A protein surface that mixes hydrophobic side chains with acids, bases and proline-containing loops asks two things of a binder: to cover the nonpolar parts, and to give the polar groups among them partners as good as the water they lose. Here an antibody Fv meets such a surface on a GYD domain-containing protein from a candidate bacterial phylum. All structures and changes in binding are computed predictions, with none measured in the laboratory.

The target, possibly one domain of a longer protein, is: MIFVSTLEIIPGNTDKALELVKKVVPPEDIKILHFLQMFGKPDFYLIFEAPNEEKAMDFILEFSPFLESSTQLGVPVEEL

The starting heavy and light chains, each numbered sequentially, are: VH: QVQLQQSGPELVRPGASVKMSCKASGYGSTSFVMHWVKQRPGQALEWIGMIISLSDFDTLNQKFRGKATLNVDKSSNTAYMQLSSLTSEDSAVYYCARQLNNKAYWGQGTTLTVSS VL: DIQMTQSPASLSASVGETVTITCRASENIGKYLTWYQQKQGKSPQLLVYNANNLAEGVPSRFSGSGSGTQFSLKINSLQPEDFGGYFCQHRYSIPWTFGGGTKLEVK

Co-folded model of the target and the binder:
Amino acid sequence: MIFVSTLEIIPGNTDKALELVKKVVPPEDIKILHFLQMFGKPDFYLIFEAPNEEKAMDFILEFSPFLESSTQLGVPVEEL
Amino acid sequence: QVQLQQSGPELVRPGASVKMSCKASGYGSTSFVMHWVKQRPGQALEWIGMIISLSDFDTLNQKFRGKATLNVDKSSNTAYMQLSSLTSEDSAVYYCARQLNNKAYWGQGTTLTVSS
Amino acid sequence: DIQMTQSPASLSASVGETVTITCRASENIGKYLTWYQQKQGKSPQLLVYNANNLAEGVPSRFSGSGSGTQFSLKINSLQPEDFGGYFCQHRYSIPWTFGGGTKLEVK
Repeated sequence: MIFVSTLEIIPGNTDKALELVKKVVPPEDIKILHFLQMFGKPDFYLIFEAPNEEKAMDFILEFSPFLESSTQLGVPVEEL
Repeated sequence: QVQLQQSGPELVRPGASVKMSCKASGYGSTSFVMHWVKQRPGQALEWIGMIISLSDFDTLNQKFRGKATLNVDKSSNTAYMQLSSLTSEDSAVYYCARQLNNKAYWGQGTTLTVSS
Repeated sequence: DIQMTQSPASLSASVGETVTITCRASENIGKYLTWYQQKQGKSPQLLVYNANNLAEGVPSRFSGSGSGTQFSLKINSLQPEDFGGYFCQHRYSIPWTFGGGTKLEVK
């Protein structure tokens, strides 16, 4: 399943948030497809594969100390 | 269903070191964040620091630099905290916690008594 | 470090009363304020996150409000299980600091 997350830095945590983002190594069952720092808002887009919603949320919540997230399930347009 | 199981109470002498553990159950191979918190009677709780097993990321409250060391063993889903050069000020209950947006999971606490 | 000043330090109330506990931050922390309940001898339990969102399983008689530097936890129609300790914590920047706590006792 493909998930799209927006990440926004909690304002007092910029240095730690950037450090965390640069160091992330996904667990074995998560595949990062794109991880983009934006020129604007949101601060980051993270596009990744996970087996299900529970695993996707467990992964994305690893960022929660320094970033707020919003996560949505995506389906590739060519599969419609 | 997430459970955090901490190691048992410790009674130690001043100047010693102690290593306490926090085992997470109900996790698969998924990485997690672990916080450590100190609670002394009659005082506010203190955030000691955290480790993020996903990124091998750790950070400490500067107050605990040189006092606390955080580690994780990913294969056993166990976080560790070592406290060094113990004094009576280190006598407290120590919690591990995984804090998410709408959920929080706390261990049962490890009581440390530093006594001469 | 951001200091959290919590008041009152202790509070006596009867079942059925409504009480309010406050937390003041020394700096603007936006909405990044958390409330916990802790009963004696027990681990803390999450009540409110991001100032006004109830955690999973928390009764609707609890409510959080505030932003910036002033925050409140309100408990409507106190129940016997609501007596115990309460404290706030910010997660705006490290170190994350806690309020000094409020002991809510039965009158």

At the outset, heavy CDR-H2 lies across target L20, the V25–P27 loop and F66, while CDR-H3 reaches the helix bearing D58 and L61. The light chain covers the target's I10–N13 loop and pairs with E68. Each variant is built on the current lead and compared with it.

The first variant changes heavy S to R at position 29, F to Y at position 32 and R to G at position 98. Predicted binding is improved. The salt bridge to target D58 passes from R98 in CDR-H3 to R29 in CDR-H1, while Y32 loses the backbone hydrogen bond that F32 makes to target E62. Heavy Q99 and N101 now pack against target P65 and L61, perhaps because glycine lets CDR-H3 settle closer. This becomes the current lead.

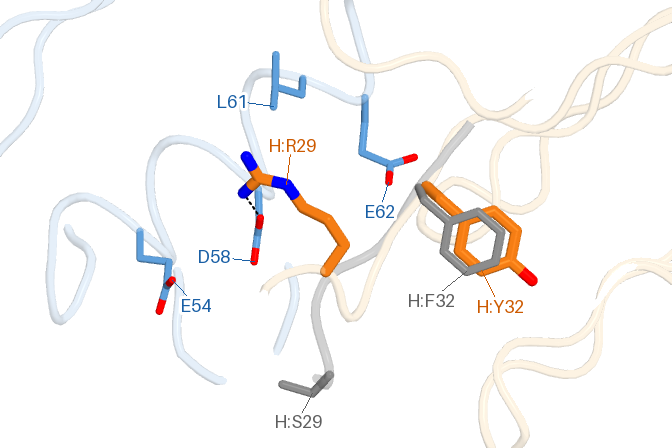
Heavy S to R at position 29 and F to Y at position 32 near target D58 and E62, with the old binder laid onto the new pose, old side chains gray, new ones orange and target residues blue. Here and below, any dashes link polar atoms that lie close in one sampled model; the text counts only contacts that most of the models share.

The next variant alters heavy CDR-H2: M to W at position 50, S to R at position 53, and S to W at position 55 and T to W at position 59. It is far less likely to bind, by the model, which finds no reliable placement for it. In the lead, M50 rests on target P65 and F66, and T59 hydrogen-bonds to target K16. So much added bulk may not fit, but the responsible mutation cannot be identified.

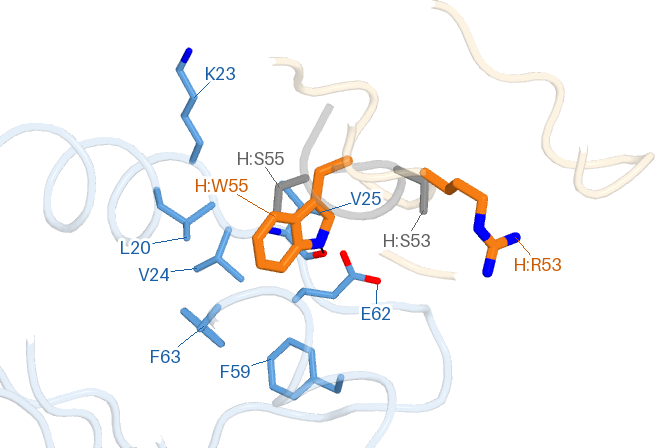
Heavy S to W at position 55 and S to R at position 53, with target L20, K23 and E62.

With heavy V to T at position 33, heavy I to L at position 52 and light S to R at position 93, predicted binding is reduced. In CDR-H1, V33 packs against target P65, which T33 only grazes; a hydroxyl is plausibly a poorer neighbor than a methyl for a proline ring. Heavy L52 shifts from target L20 toward P65, and light R93 simply keeps the contact with target G12.

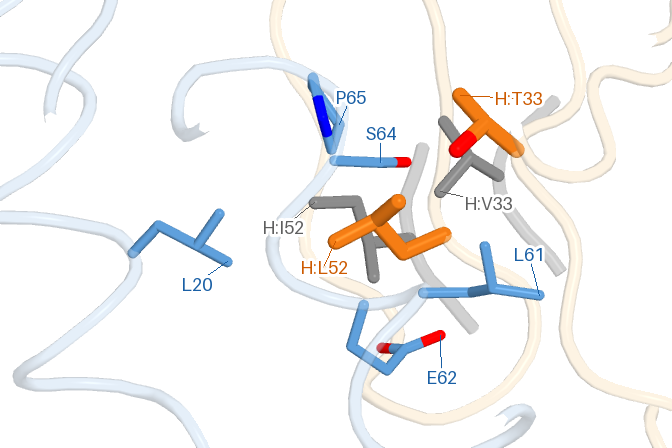
Heavy I to L at position 52 and V to T at position 33, with target L20, E62 and P65.

Changing heavy Y to F at position 32 and N to D at position 101 improves predicted binding. The restored F32 regains its backbone hydrogen bond to target E62, and neighboring heavy S31 now packs on that glutamate. D101 stays against target L61 and adds a backbone hydrogen bond to S64. Since both new bonds use the main chain, the benefit may lie in loop positioning. Both mutations enter the current lead.

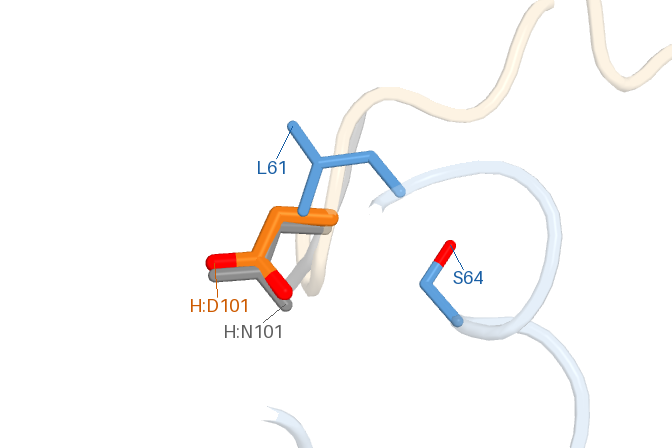
Heavy N to D at position 101, with target L61 and S64.

Heavy S to D at position 31 and L to R at position 54 are combined with light Y to T at position 32. Predicted binding is greatly reduced, and the modelled complex is too uncertain to read. The lead suggests possible reasons: an acid replaces the hydrogen-bond partner of target E62, a charge replaces the leucine on target P27 and F59, and CDR-L1 loses the ring that covers target I10 and hydrogen-bonds to E68.

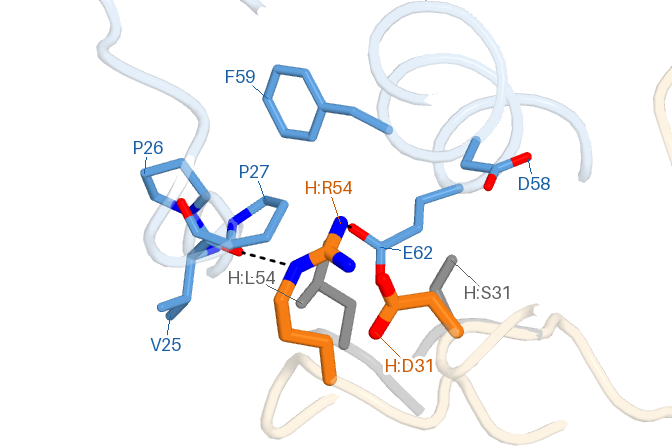
Heavy L to R at position 54 and S to D at position 31, with target P27, F59 and E62.

A variant with heavy S to H at position 31, heavy D to G at position 56 and light S to I at position 93 is less likely to bind, by the model. H31 leaves target E62 for D58, and heavy F32 also loses its bond to E62. Heavy position 56 makes no steady contact before or after, and light position 93 still touches target G12, so the disturbance around E62 is the most visible candidate.

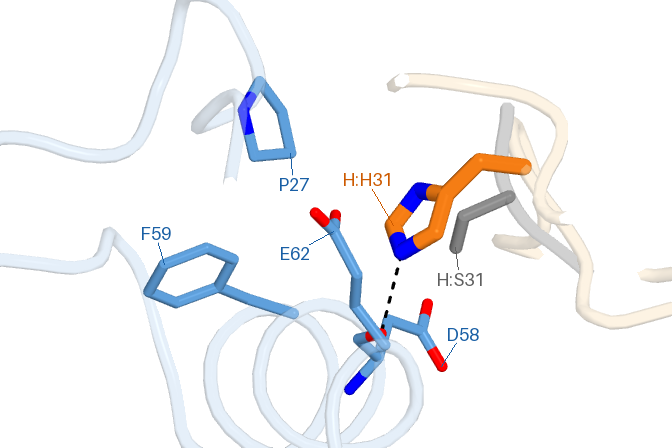
Heavy S to H at position 31, with target D58 and E62.

Next come heavy R to S at position 29, N to S at position 102 and A to L at position 104, with light Y to R at position 92. Predicted binding is improved. In CDR-L3, R92 gives up the tyrosine's packing on target G12 but adds a hydrogen bond to the backbone of P11, whose carbonyl suits a long, flexible donor. R29 has already lost its hold on target D58 in the lead, and heavy positions 102 and 104 make no steady contact. Elsewhere, heavy S55 gains hydrogen bonds to target E62 and the V25 backbone, while heavy F32 and L54 lose theirs to E62. The credit cannot be divided, and the whole set passes into the current lead.

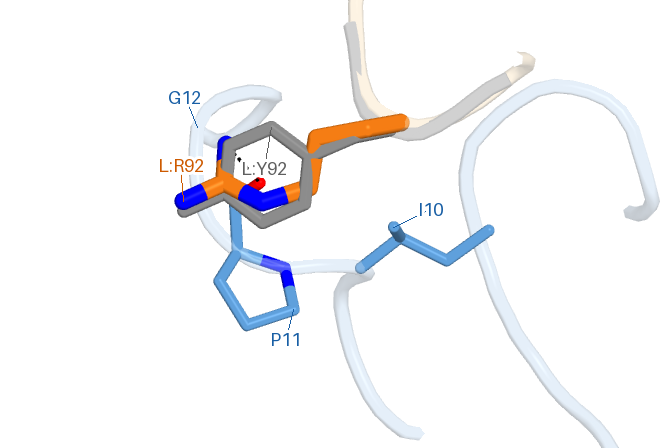
Light Y to R at position 92, with target I10, P11 and G12.

Four heavy mutations follow: S to A at position 29, S to T at position 31, V to T at position 33 and L to F at position 54. Predicted binding is sharply reduced. T31 redirects its hydrogen bond from target E62 to the D58 backbone, and T33 again loosens the contact with P65. F54 trades target P26 for F59, and heavy S55 loses its bond to V25. Several modest misfits may be adding up.

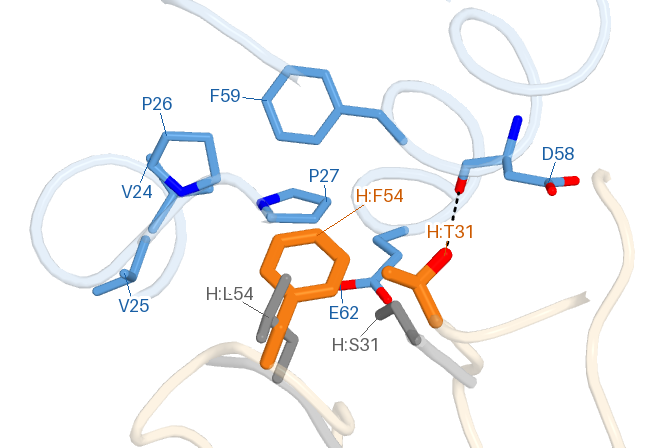
Heavy L to F at position 54 and S to T at position 31, with target P26, D58, F59 and E62.

Heavy T to S at position 30, heavy I to V at position 52 and light G to N at position 30 leave predicted binding essentially unchanged. The shorter V52 keeps target E62 but no longer reaches L20, and both residues at position 30 are peripheral. Heavy S55 loses its hydrogen bonds and, with heavy F57, packs on target K23, which may compensate. The current lead stays.

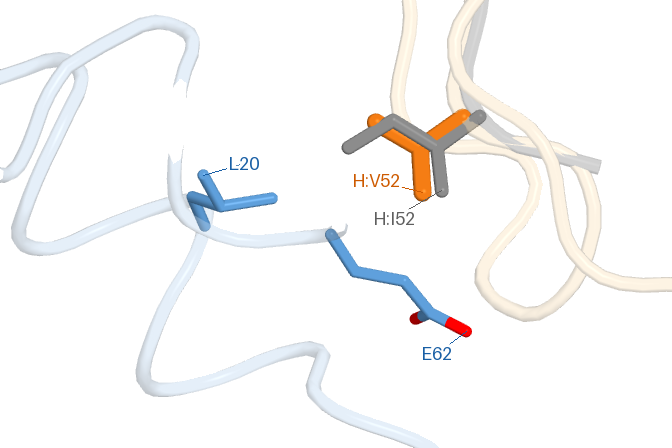
Heavy I to V at position 52, with target L20 and E62.

When heavy F to E at position 57 accompanies light R to K at position 92, predicted binding is reduced. K92 reproduces the arginine's contacts, which directs suspicion to CDR-H2. There, E57 forms a salt bridge with target K23, but abandons the packing on L20 and F66 and sits near the like charge of E19. An exposed ion pair probably cannot repay that loss.

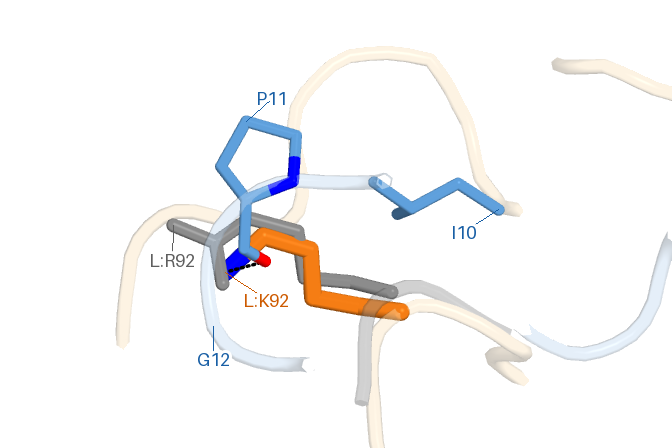
Light R to K at position 92, with target I10, P11 and G12.

Another variant changes heavy S to H at position 31, D to N at position 101 and S to N at position 102, and light R to Y at position 92. The model rates it less likely to bind. H31 again leaves target E62, and Y92 exchanges the hydrogen bond to the P11 backbone for packing on G12. N101 still meets target L61. With histidine introduced alongside three reversions, the cost of each remains unknown.

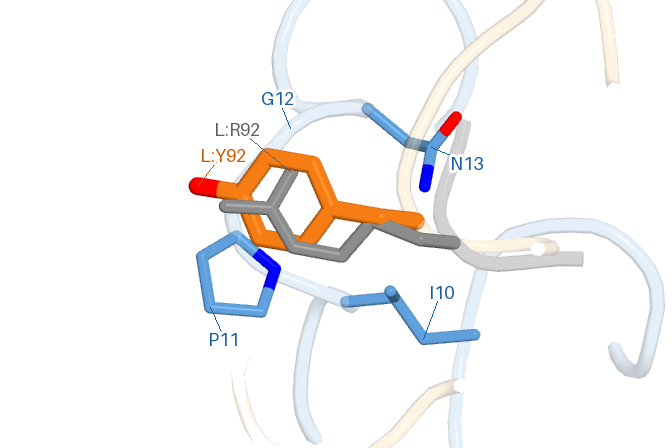
Light R to Y at position 92, with target P11, G12 and N13.

For heavy S to N at position 31, I to L at position 52 and D to A at position 56, together with light R to H at position 92, predicted binding is much reduced. H92 preserves the arginine's contacts, so the trouble seems to lie in the heavy chain. N31 turns from target E62 to D58, L52 keeps L20 but loses E62, and A56 lacks the lead's backbone hydrogen bond to target K23.

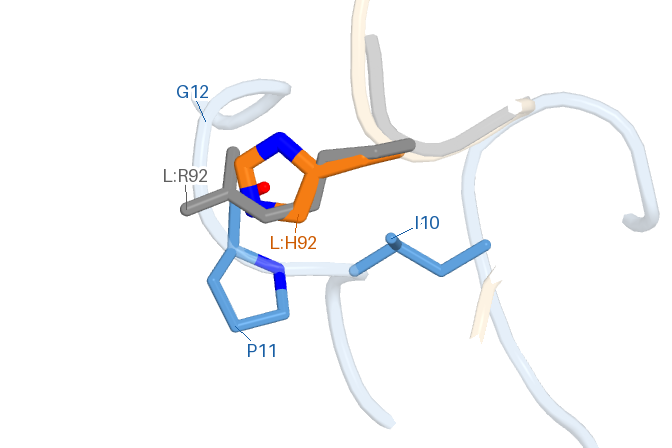
Light R to H at position 92, with target I10, P11 and G12.

Pairing heavy L to F at position 54 with light R to I at position 92 reduces predicted binding. Leucine fits along target V25, P26, P27 and E62, whereas the flat ring here retains only P27. I92 keeps the main-chain bond to target N13, but its side chain has no donor for P11 and no longer packs there. Either loss could matter.

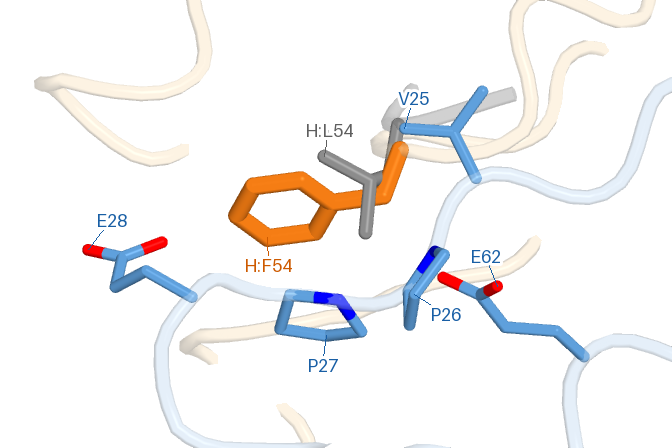
Heavy L to F at position 54, with target V25, P26, P27 and E62.

Heavy F to W at position 57 is tried with light R to W at position 92, S to D at position 93 and I to M at position 94. By the model, this variant is far less likely to bind. W57 shifts from target L20 toward K16, while M94 loses K16 and keeps F66. W92 and D93 pack on target G12, but the hydrogen bond to P11 disappears. The larger rings may be displacing contacts that fit better.

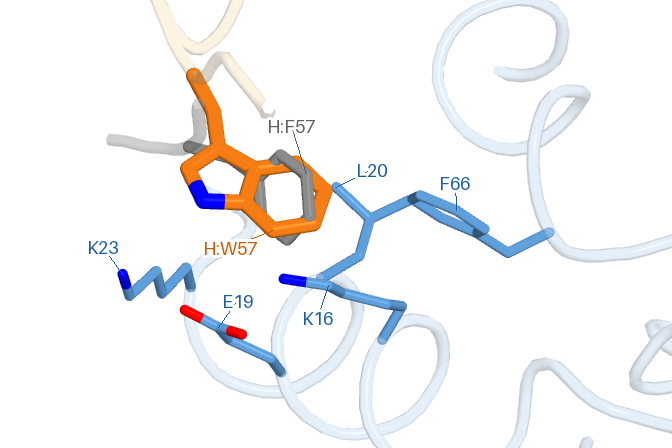
Heavy F to W at position 57, with target K16, E19, L20 and F66.

Predicted binding is about the same after heavy I to V at position 52, heavy L to I at position 100 and light G to N at position 30. V52 again gives up target L20, while I100 in CDR-H3 packs on target L61, which leucine only brushes. Heavy S55 once more loses its hydrogen bonds with no evident net cost, suggesting that they are dispensable. The lead is retained.

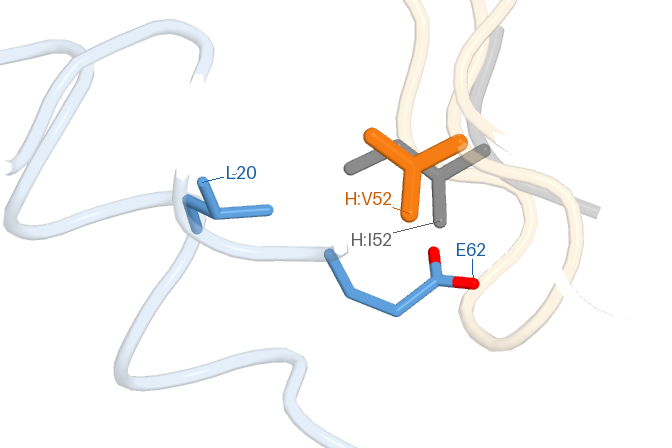
Heavy I to V at position 52, with target L20 and E62.

With heavy L to W at position 54 and S to W at position 55, predicted binding is greatly reduced. W55 spreads over target L20, K23, V24, V25, E62 and F63, but forfeits the serine's hydrogen bonds, and W54 holds only P27. Despite the broad contact, the adjacent indoles probably crowd CDR-H2 out of its close fit.

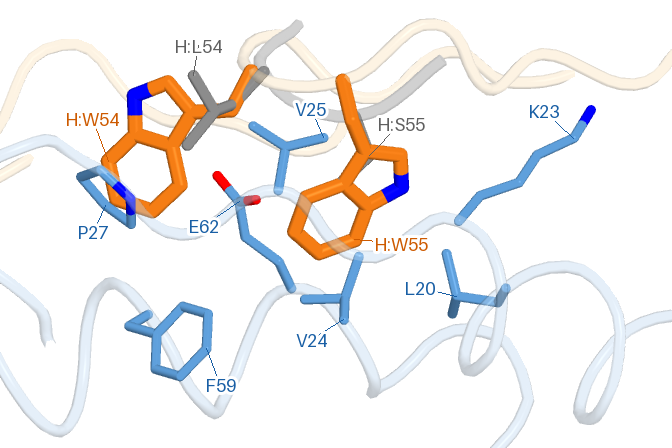
Heavy S to W at position 55 and L to W at position 54, with target L20, V25, P27 and E62.

The best design overall is the seventh variant, far more likely to bind than the start, by the model, and with a confidently predicted interface. It carries heavy R to G at position 98, N to D at position 101, N to S at position 102 and A to L at position 104, plus light Y to R at position 92.

Its sequences are: VH: QVQLQQSGPELVRPGASVKMSCKASGYGSTSFVMHWVKQRPGQALEWIGMIISLSDFDTLNQKFRGKATLNVDKSSNTAYMQLSSLTSEDSAVYYCAGQLDSKLYWGQGTTLTVSS VL: DIQMTQSPASLSASVGETVTITCRASENIGKYLTWYQQKQGKSPQLLVYNANNLAEGVPSRFSGSGSGTQFSLKINSLQPEDFGGYFCQHRRSIPWTFGGGTKLEVK

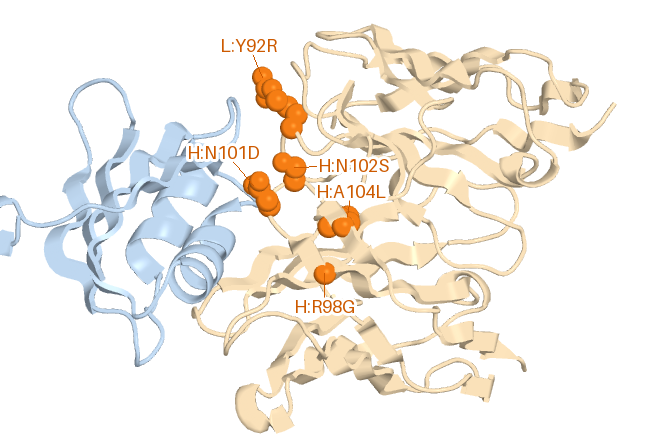
The whole final complex, with the target pale blue, the binder pale orange and side chains that differ from the start as orange spheres.

Because mutations come in groups, the preferences at single positions are inferences. The predictions favor moderate-sized nonpolar residues in the heavy chain: V33 and M50 on target P65, I or V at position 52, L54 along target V25–P27, and F57 over L20 and F66. They favor small serines at heavy positions 31 and 55 beside target E62, and a CDR-H3 with G98 in which Q99 hydrogen-bonds to target S64 and D101 lies against L61. In the light chain, the favored design has K31 and Y32 at target E68, I94 on K16 and F66, and a donor at position 92, with arginine the best supported, for the P11 backbone. They disfavor larger residues at heavy position 31, threonine at 33, leucine at 52, rings or charge at 54, tryptophan in CDR-H2, and trading the nonpolar cover of F57 for a salt bridge.